User: The target is a bacterial UPF0175 family protein: MQIVVEVPEQYLLDDTPATFAQRLKLYAALLMFQSGEISAGAACELAGVDRFTFLAECQRRGIPVINYPPEELREEVESLRRQRSSG

The starting design is a 94-residue minibinder: SPVFEKALKELRKAIAELEELADELTANFSEEEKAKVQTVYDAYASQAEGLLRQVFNYYAGESPEETQEVLNLAVAQAKEQAESELRKGAAELQ

The two are predicted to dock like this:
Amino acid sequence: MQIVVEVPEQYLLDDTPATFAQRLKLYAALLMFQSGEISAGAACELAGVDRFTFLAECQRRGIPVINYPPEELREEVESLRRQRSSG
Amino acid sequence: SPVFEKALKELRKAIAELEELADELTANFSEEEKAKVQTVYDAYASQAEGLLRQVFNYYAGESPEETQEVLNLAVAQAKEQAESELRKGAAELQ
């Protein structure tokens, strides 16, 4: 699907409309990945870059490439303990 | 802590195995592509160690056995995630 956005010309700086659009998609992908809204694969599709380029960009910007919070690990371990204790 | 050091040793072993996998998957890649893979591999190695330390500190009041179990899970998940990203990325570039 195509979307149309209006951007004041002074903000394109040295970009063409095409390169500016590519930059917008990269920034959106980085932030959506950081927030957990989309996967690395979906972020690569949105940004239009290969997986290694995307993850390297995350590293350069300090965006975590591992997204497992400690509290989620506790819940998973507790679930496995209940299953093992039952059977 | 002996529990943390054991988990860290297992993580470093997993990271060495990931490096071997990356070398195999990217054998025919350009040097620029190999450098990107190395950067991603380094990111996983560094962040996984930080994750292990966070998990260890979060569970500091638990028994050593329970803490070891959580750390083992964290190592396994980090390795599986990294292997998945490496295989998917290599396939996308072929």

What is the site like?

Advisor: A target loop, running from Ile63 to Pro69, offers hydrophobic side chains and exposed backbone. Helical surfaces flank it, with Arg51, Phe52, Leu55 and Gln59 on one side and Pro70, Leu73, Arg74, Glu76 and Arg81 on the other. All structures and outcomes here come from comparing computed predictions, not from measurement. Each mutant is judged against the template, the best design so far.

User: What does p.Gln77Tyr/p.Gln81Arg do?

Advisor: Predicted binding is about the same, so the start remains the template. Two glutamines in binder helix 3 become an aromatic and a basic residue, but neither design is placed reliably enough to assign contacts.

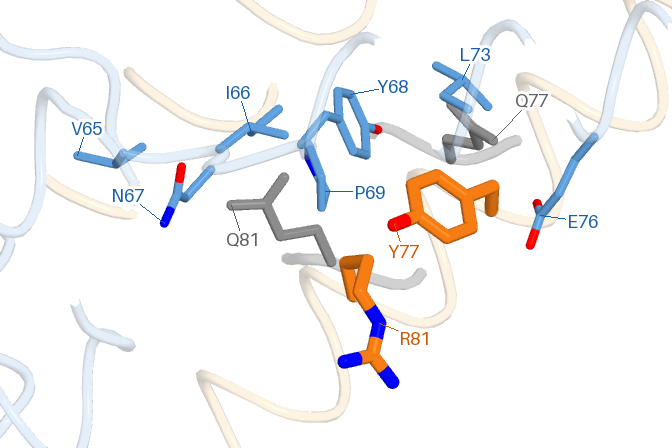
The p.Gln77Tyr/p.Gln81Arg substitutions near target Ile66, Tyr68 and Glu76, with old side chains gray, new ones orange and target residues blue. Each close-up shows one of several predicted models, with close polar atoms joined by dashes; some don't hold up in repeat predictions, and the text doesn't count them.

User: And p.Gln77Val?

Advisor: It is an equivalent predicted binder and is not kept. With a small hydrophobic side chain here, the binder's placement stays uncertain.

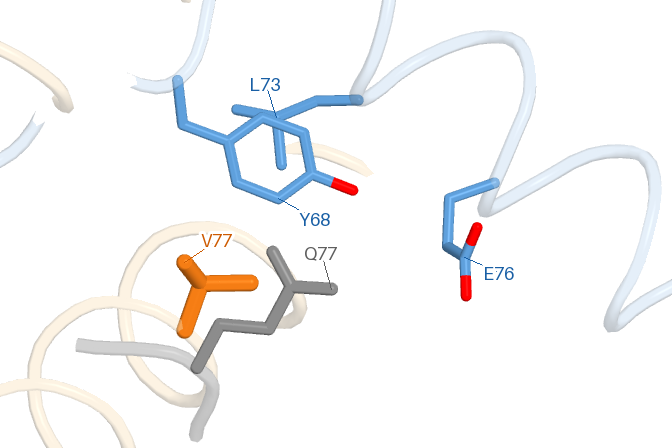
The p.Gln77Val substitution near target Tyr68, Leu73 and Glu76.

User: What about p.Gly89Trp?

Advisor: This gives a poorer predicted binder, so glycine stays. The substitution adds a bulky ring to helix 3, but without a reliable pose the cause is unclear.

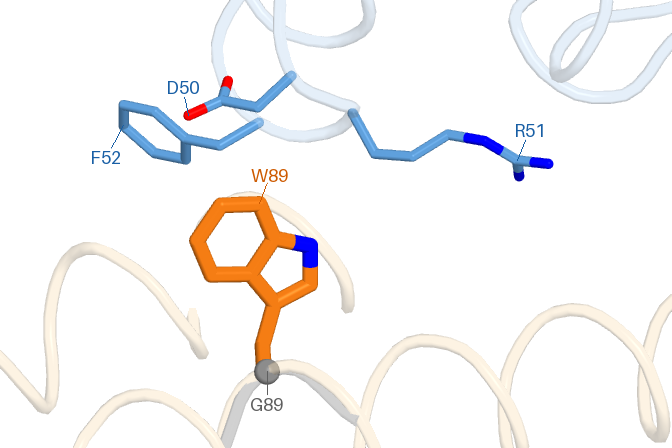
The p.Gly89Trp substitution near target Asp50, Arg51 and Phe52, with the old binder laid onto the new pose.

User: How does p.Val40Glu fare?

Advisor: It too is a poorer predicted binder and is dropped. A charge may be unwelcome at this hydrophobic position in helix 2, though neither design docks clearly enough to tell.

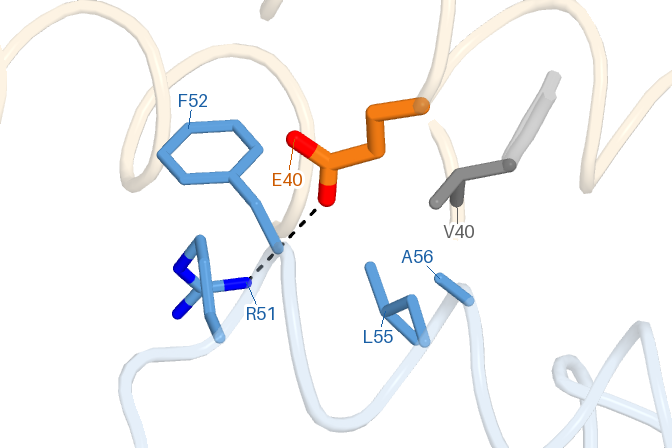
The p.Val40Glu substitution near target Phe52, Leu55 and Ala56.

User: What happens with p.Leu51Tyr?

Advisor: The mutant is a far better predicted binder and becomes the template. Where the leucine design had no dependable pose, Tyr51 in binder helix 2 lies against target Ile66 and Tyr68 and hydrogen-bonds to the latter's backbone. A ring tipped with a hydroxyl probably suits a loop that offers both greasy side chains and free backbone groups.

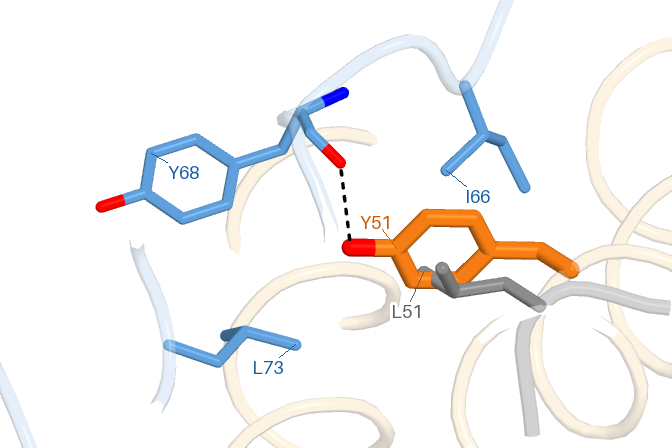
The p.Leu51Tyr substitution near target Ile66, Tyr68 and Leu73.

User: And p.Tyr44Thr/p.Gln77Arg?

Advisor: A better predicted binder results, and both substitutions carry forward. In helix 2, Thr44 touches target Val65 and Ile66, as the tyrosine did. Binder Gln77 only grazed target Leu73 and Glu76, whereas arginine rests on target Tyr68 and forms a salt bridge with Glu76. Binder Gln81 also gains contact with target Ile66. The charge pair is a plausible contributor, but neither substitution is tested alone.

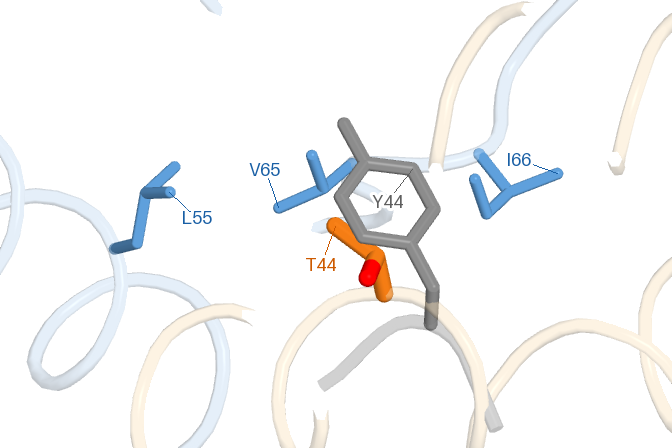
The p.Tyr44Thr substitution near target Leu55, Val65 and Ile66.

User: What does p.Lys36Tyr/p.Tyr59Asp do?

Advisor: It makes a far poorer predicted binder, and the template stands. In helix 2, Tyr36 keeps the lysine's contact with target Phe52 and adds hydrogen bonds to Asp50 and Thr53. However, binder Tyr59 lay against target Pro70 and Arg74 and bonded to their backbones, while aspartate hardly reaches Arg74. Binder Glu62 also loses its salt bridge to that arginine. These losses probably outweigh the gains, though the two substitutions cannot be separated.

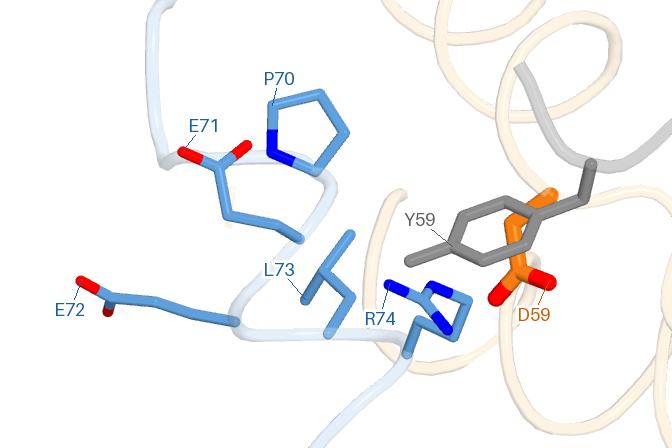
The p.Tyr59Asp substitution near target Pro70, Glu71 and Arg74.

User: How about p.Ala43Val?

Advisor: This is a better predicted binder and the new template. Alanine in helix 2 touched only target Gln59, while valine also reaches Leu55, probably filling hydrophobic space. Binder Gln47 gains hydrogen bonds to target Gln59 and the Ile63 backbone, and binder Lys36 pairs with target Asp50, although binder Thr44 leaves target Val65.

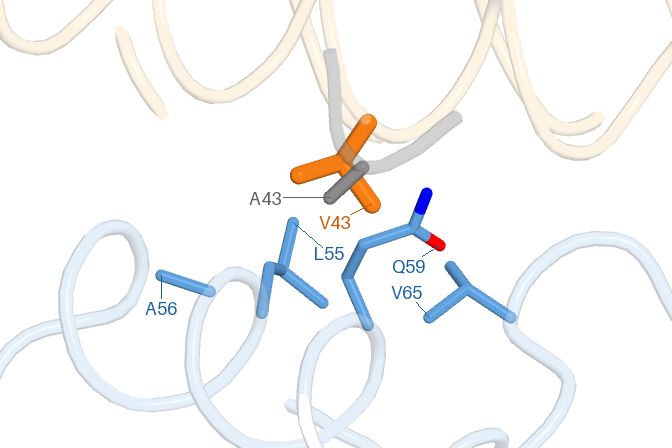
The p.Ala43Val substitution near target Leu55, Ala56 and Gln59.

User: What comes of p.Glu66Asp?

Advisor: Predicted binding is essentially unchanged, so glutamate stays. The shorter acid in helix 3 trades a salt bridge with target Arg74 for one with Arg81, apparently an even exchange.

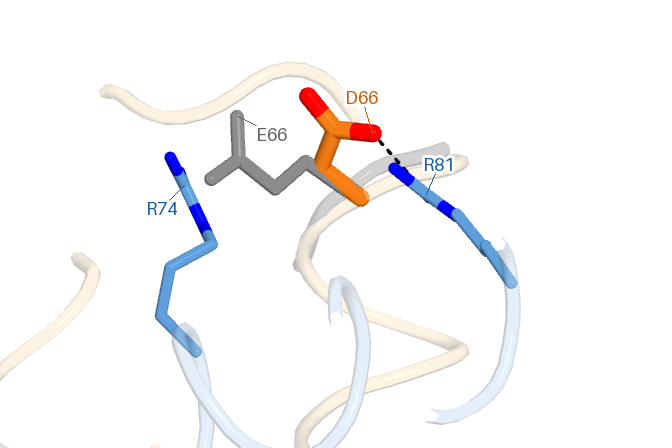
The p.Glu66Asp substitution near target Arg74 and Arg81.

User: And p.Lys34Gln?

Advisor: The mutant is a comparable predicted binder and is not adopted. Neither side chain at this helix 2 position makes lasting contact with the target.

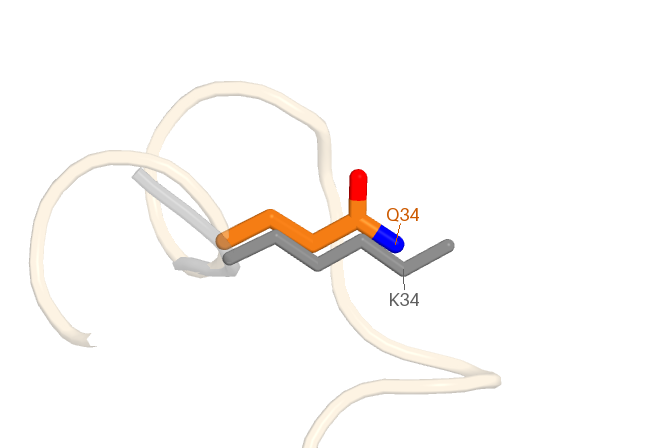
The p.Lys34Gln substitution, with no target residue close enough to draw.

User: What happens with p.Gln47Ile?

Advisor: The result is a far poorer predicted binder, so Gln47 stays. From helix 2, glutamine hydrogen-bonds to target Gln59 and the backbones of Ile63, Val65 and Ile66. Isoleucine still touches this region, but its side chain cannot form those bonds, probably leaving the loop's polar groups unsatisfied. Binder Lys36, Val40 and Val43 lose contacts too.

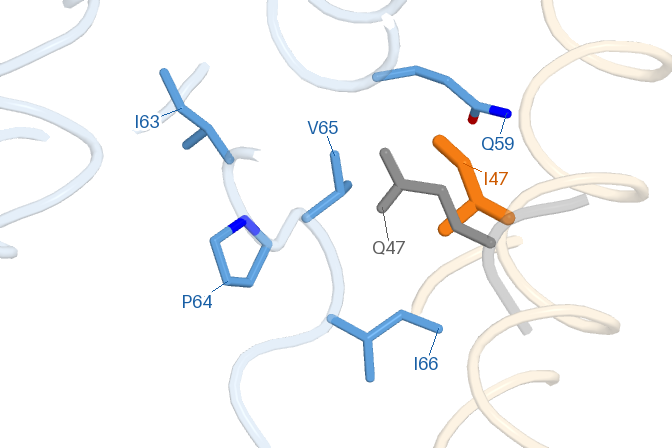
The p.Gln47Ile substitution near target Gln59, Ile63, Val65 and Ile66.

User: How does p.Lys36Gln/p.Leu73Ala fare?

Advisor: As a predicted binder it is level with the template, which stays. Binder Gln36 keeps contact with target Phe52 but lacks the salt bridge to Asp50. In helix 3, binder Leu73 nestled against target Leu73, Glu76 and Val77, a patch that alanine only brushes. At target Phe52, binder Thr39 gains contact as binder Leu93 loses it. The lost contacts seem dispensable or compensated.

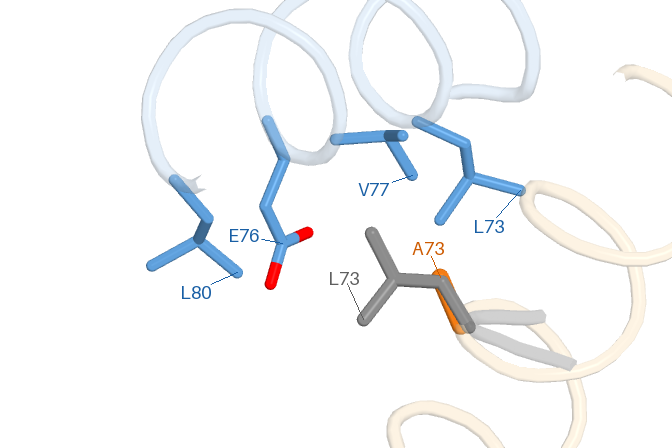
The binder's p.Leu73Ala substitution near target Leu73, Glu76 and Val77.

User: What about p.Ser46Glu/p.Tyr51Ile?

Advisor: This pair yields a far poorer predicted binder and is discarded. In helix 2, Glu46 hydrogen-bonds to target Gln59, as serine did. Binder Ile51 still meets target Ile66 and Tyr68, but loses Asn67 and the bond to the Tyr68 backbone. Binder Gln81 also loses its hydrogen bonds to that loop. Removing the tyrosine is the likelier cause, though it is not isolated here.

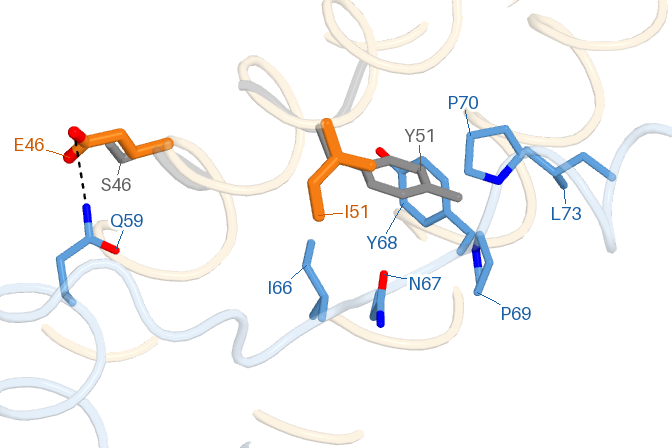
The p.Ser46Glu/p.Tyr51Ile substitutions near target Gln59, Ile66, Asn67 and Tyr68.

User: And p.Gln54Met?

Advisor: Predicted binding hardly moves, and the template is retained. Either side chain reaches from helix 2 to target Pro70, and the contacts lost by binder Val55 and Leu73 appear to cost little.

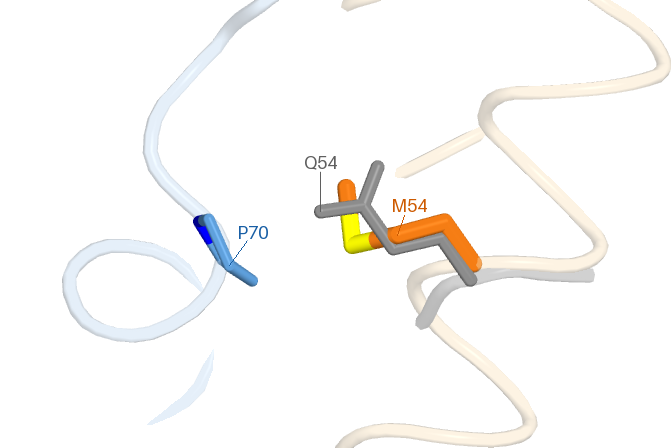
The p.Gln54Met substitution near target Pro70.

User: What does p.Glu66Ser do?

Advisor: It gives a similar predicted binder and is not kept. Serine loses the salt bridge to target Arg74 and only skims that residue and Arg81. Together with the aspartate mutant, this suggests that binder position 66 needs no particular charge pair.

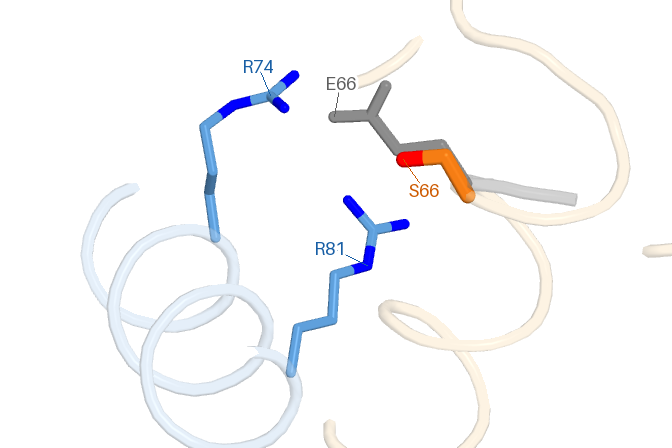
The p.Glu66Ser substitution near target Arg74 and Arg81.

User: How about p.Tyr51Glu/p.Leu93Val?

Advisor: This mutant is a far poorer predicted binder, and neither substitution is kept. Binder Glu51 retains the tyrosine's partners, including the bond to the target Tyr68 backbone, but binder Gln81 loses its loop hydrogen bonds and binder Val55 leaves target Pro70. In helix 3, Val93 lacks the leucine's contact with target Phe52. That contact disappeared harmlessly in an earlier mutant, so a charge replacing the ring beside target Ile66 is the likelier, though unproven, cause.

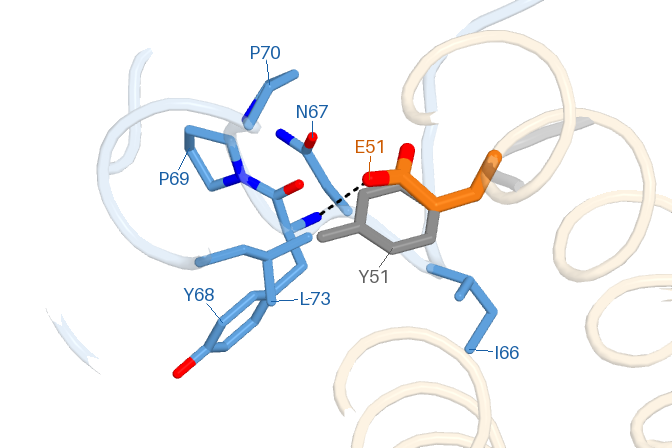
The p.Tyr51Glu substitution near target Ile66, Asn67 and Tyr68.

User: What comes of p.Gly89Glu?

Advisor: It is neither a better nor a poorer predicted binder, so glycine stays. Glycine scarcely met target Arg51 and Phe52, whereas glutamate lies against both and bonds to the Phe52 backbone. Contacts lost by binder Lys36, Glu92 and Leu93 may cancel that gain.

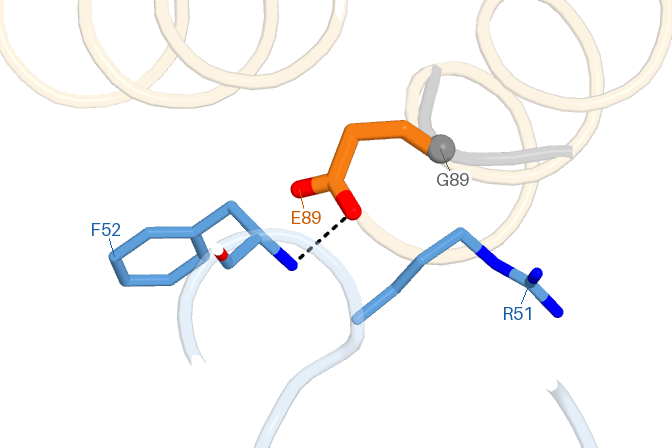
The p.Gly89Glu substitution near target Arg51 and Phe52.

User: Which design is best overall?

Advisor: The template carrying p.Ala43Val/p.Tyr44Thr/p.Leu51Tyr/p.Gln77Arg is a far better predicted binder than the start, with a confidently modelled interface. Its sequence is: SPVFEKALKELRKAIAELEELADELTANFSEEEKAKVQTVYDVTASQAEGYLRQVFNYYAGESPEETQEVLNLAVARAKEQAESELRKGAAELQ

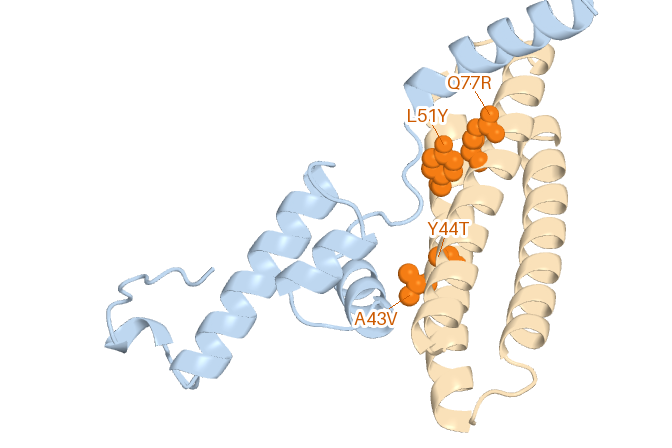
The whole final complex, with the target pale blue, the binder pale orange and side chains that differ from the start as orange spheres.

User: What does this target want from a binder?

Advisor: The predictions favor side chains that both cover the target loop and hydrogen-bond to its backbone, above all binder Tyr51 and Gln47, with Gln81 bonding alongside them. They also favor small hydrophobic residues at binder positions 40 and 43, with valines facing target Leu55. Paired substitutions give less direct support for binder Tyr59 against target Pro70 and Arg74, and for binder Thr44 together with Arg77, which pairs with target Glu76.

Binder positions 34, 54 and 66 tolerate the substitutions tried, as do 36 and 73 when changed together to glutamine and alanine. The predictions disfavor aliphatic or acidic residues at binder position 51, isoleucine at 47 and probably aspartate at 59. Glutamate at 40 and tryptophan at 89 also look unfavorable, though both are judged without a reliable pose.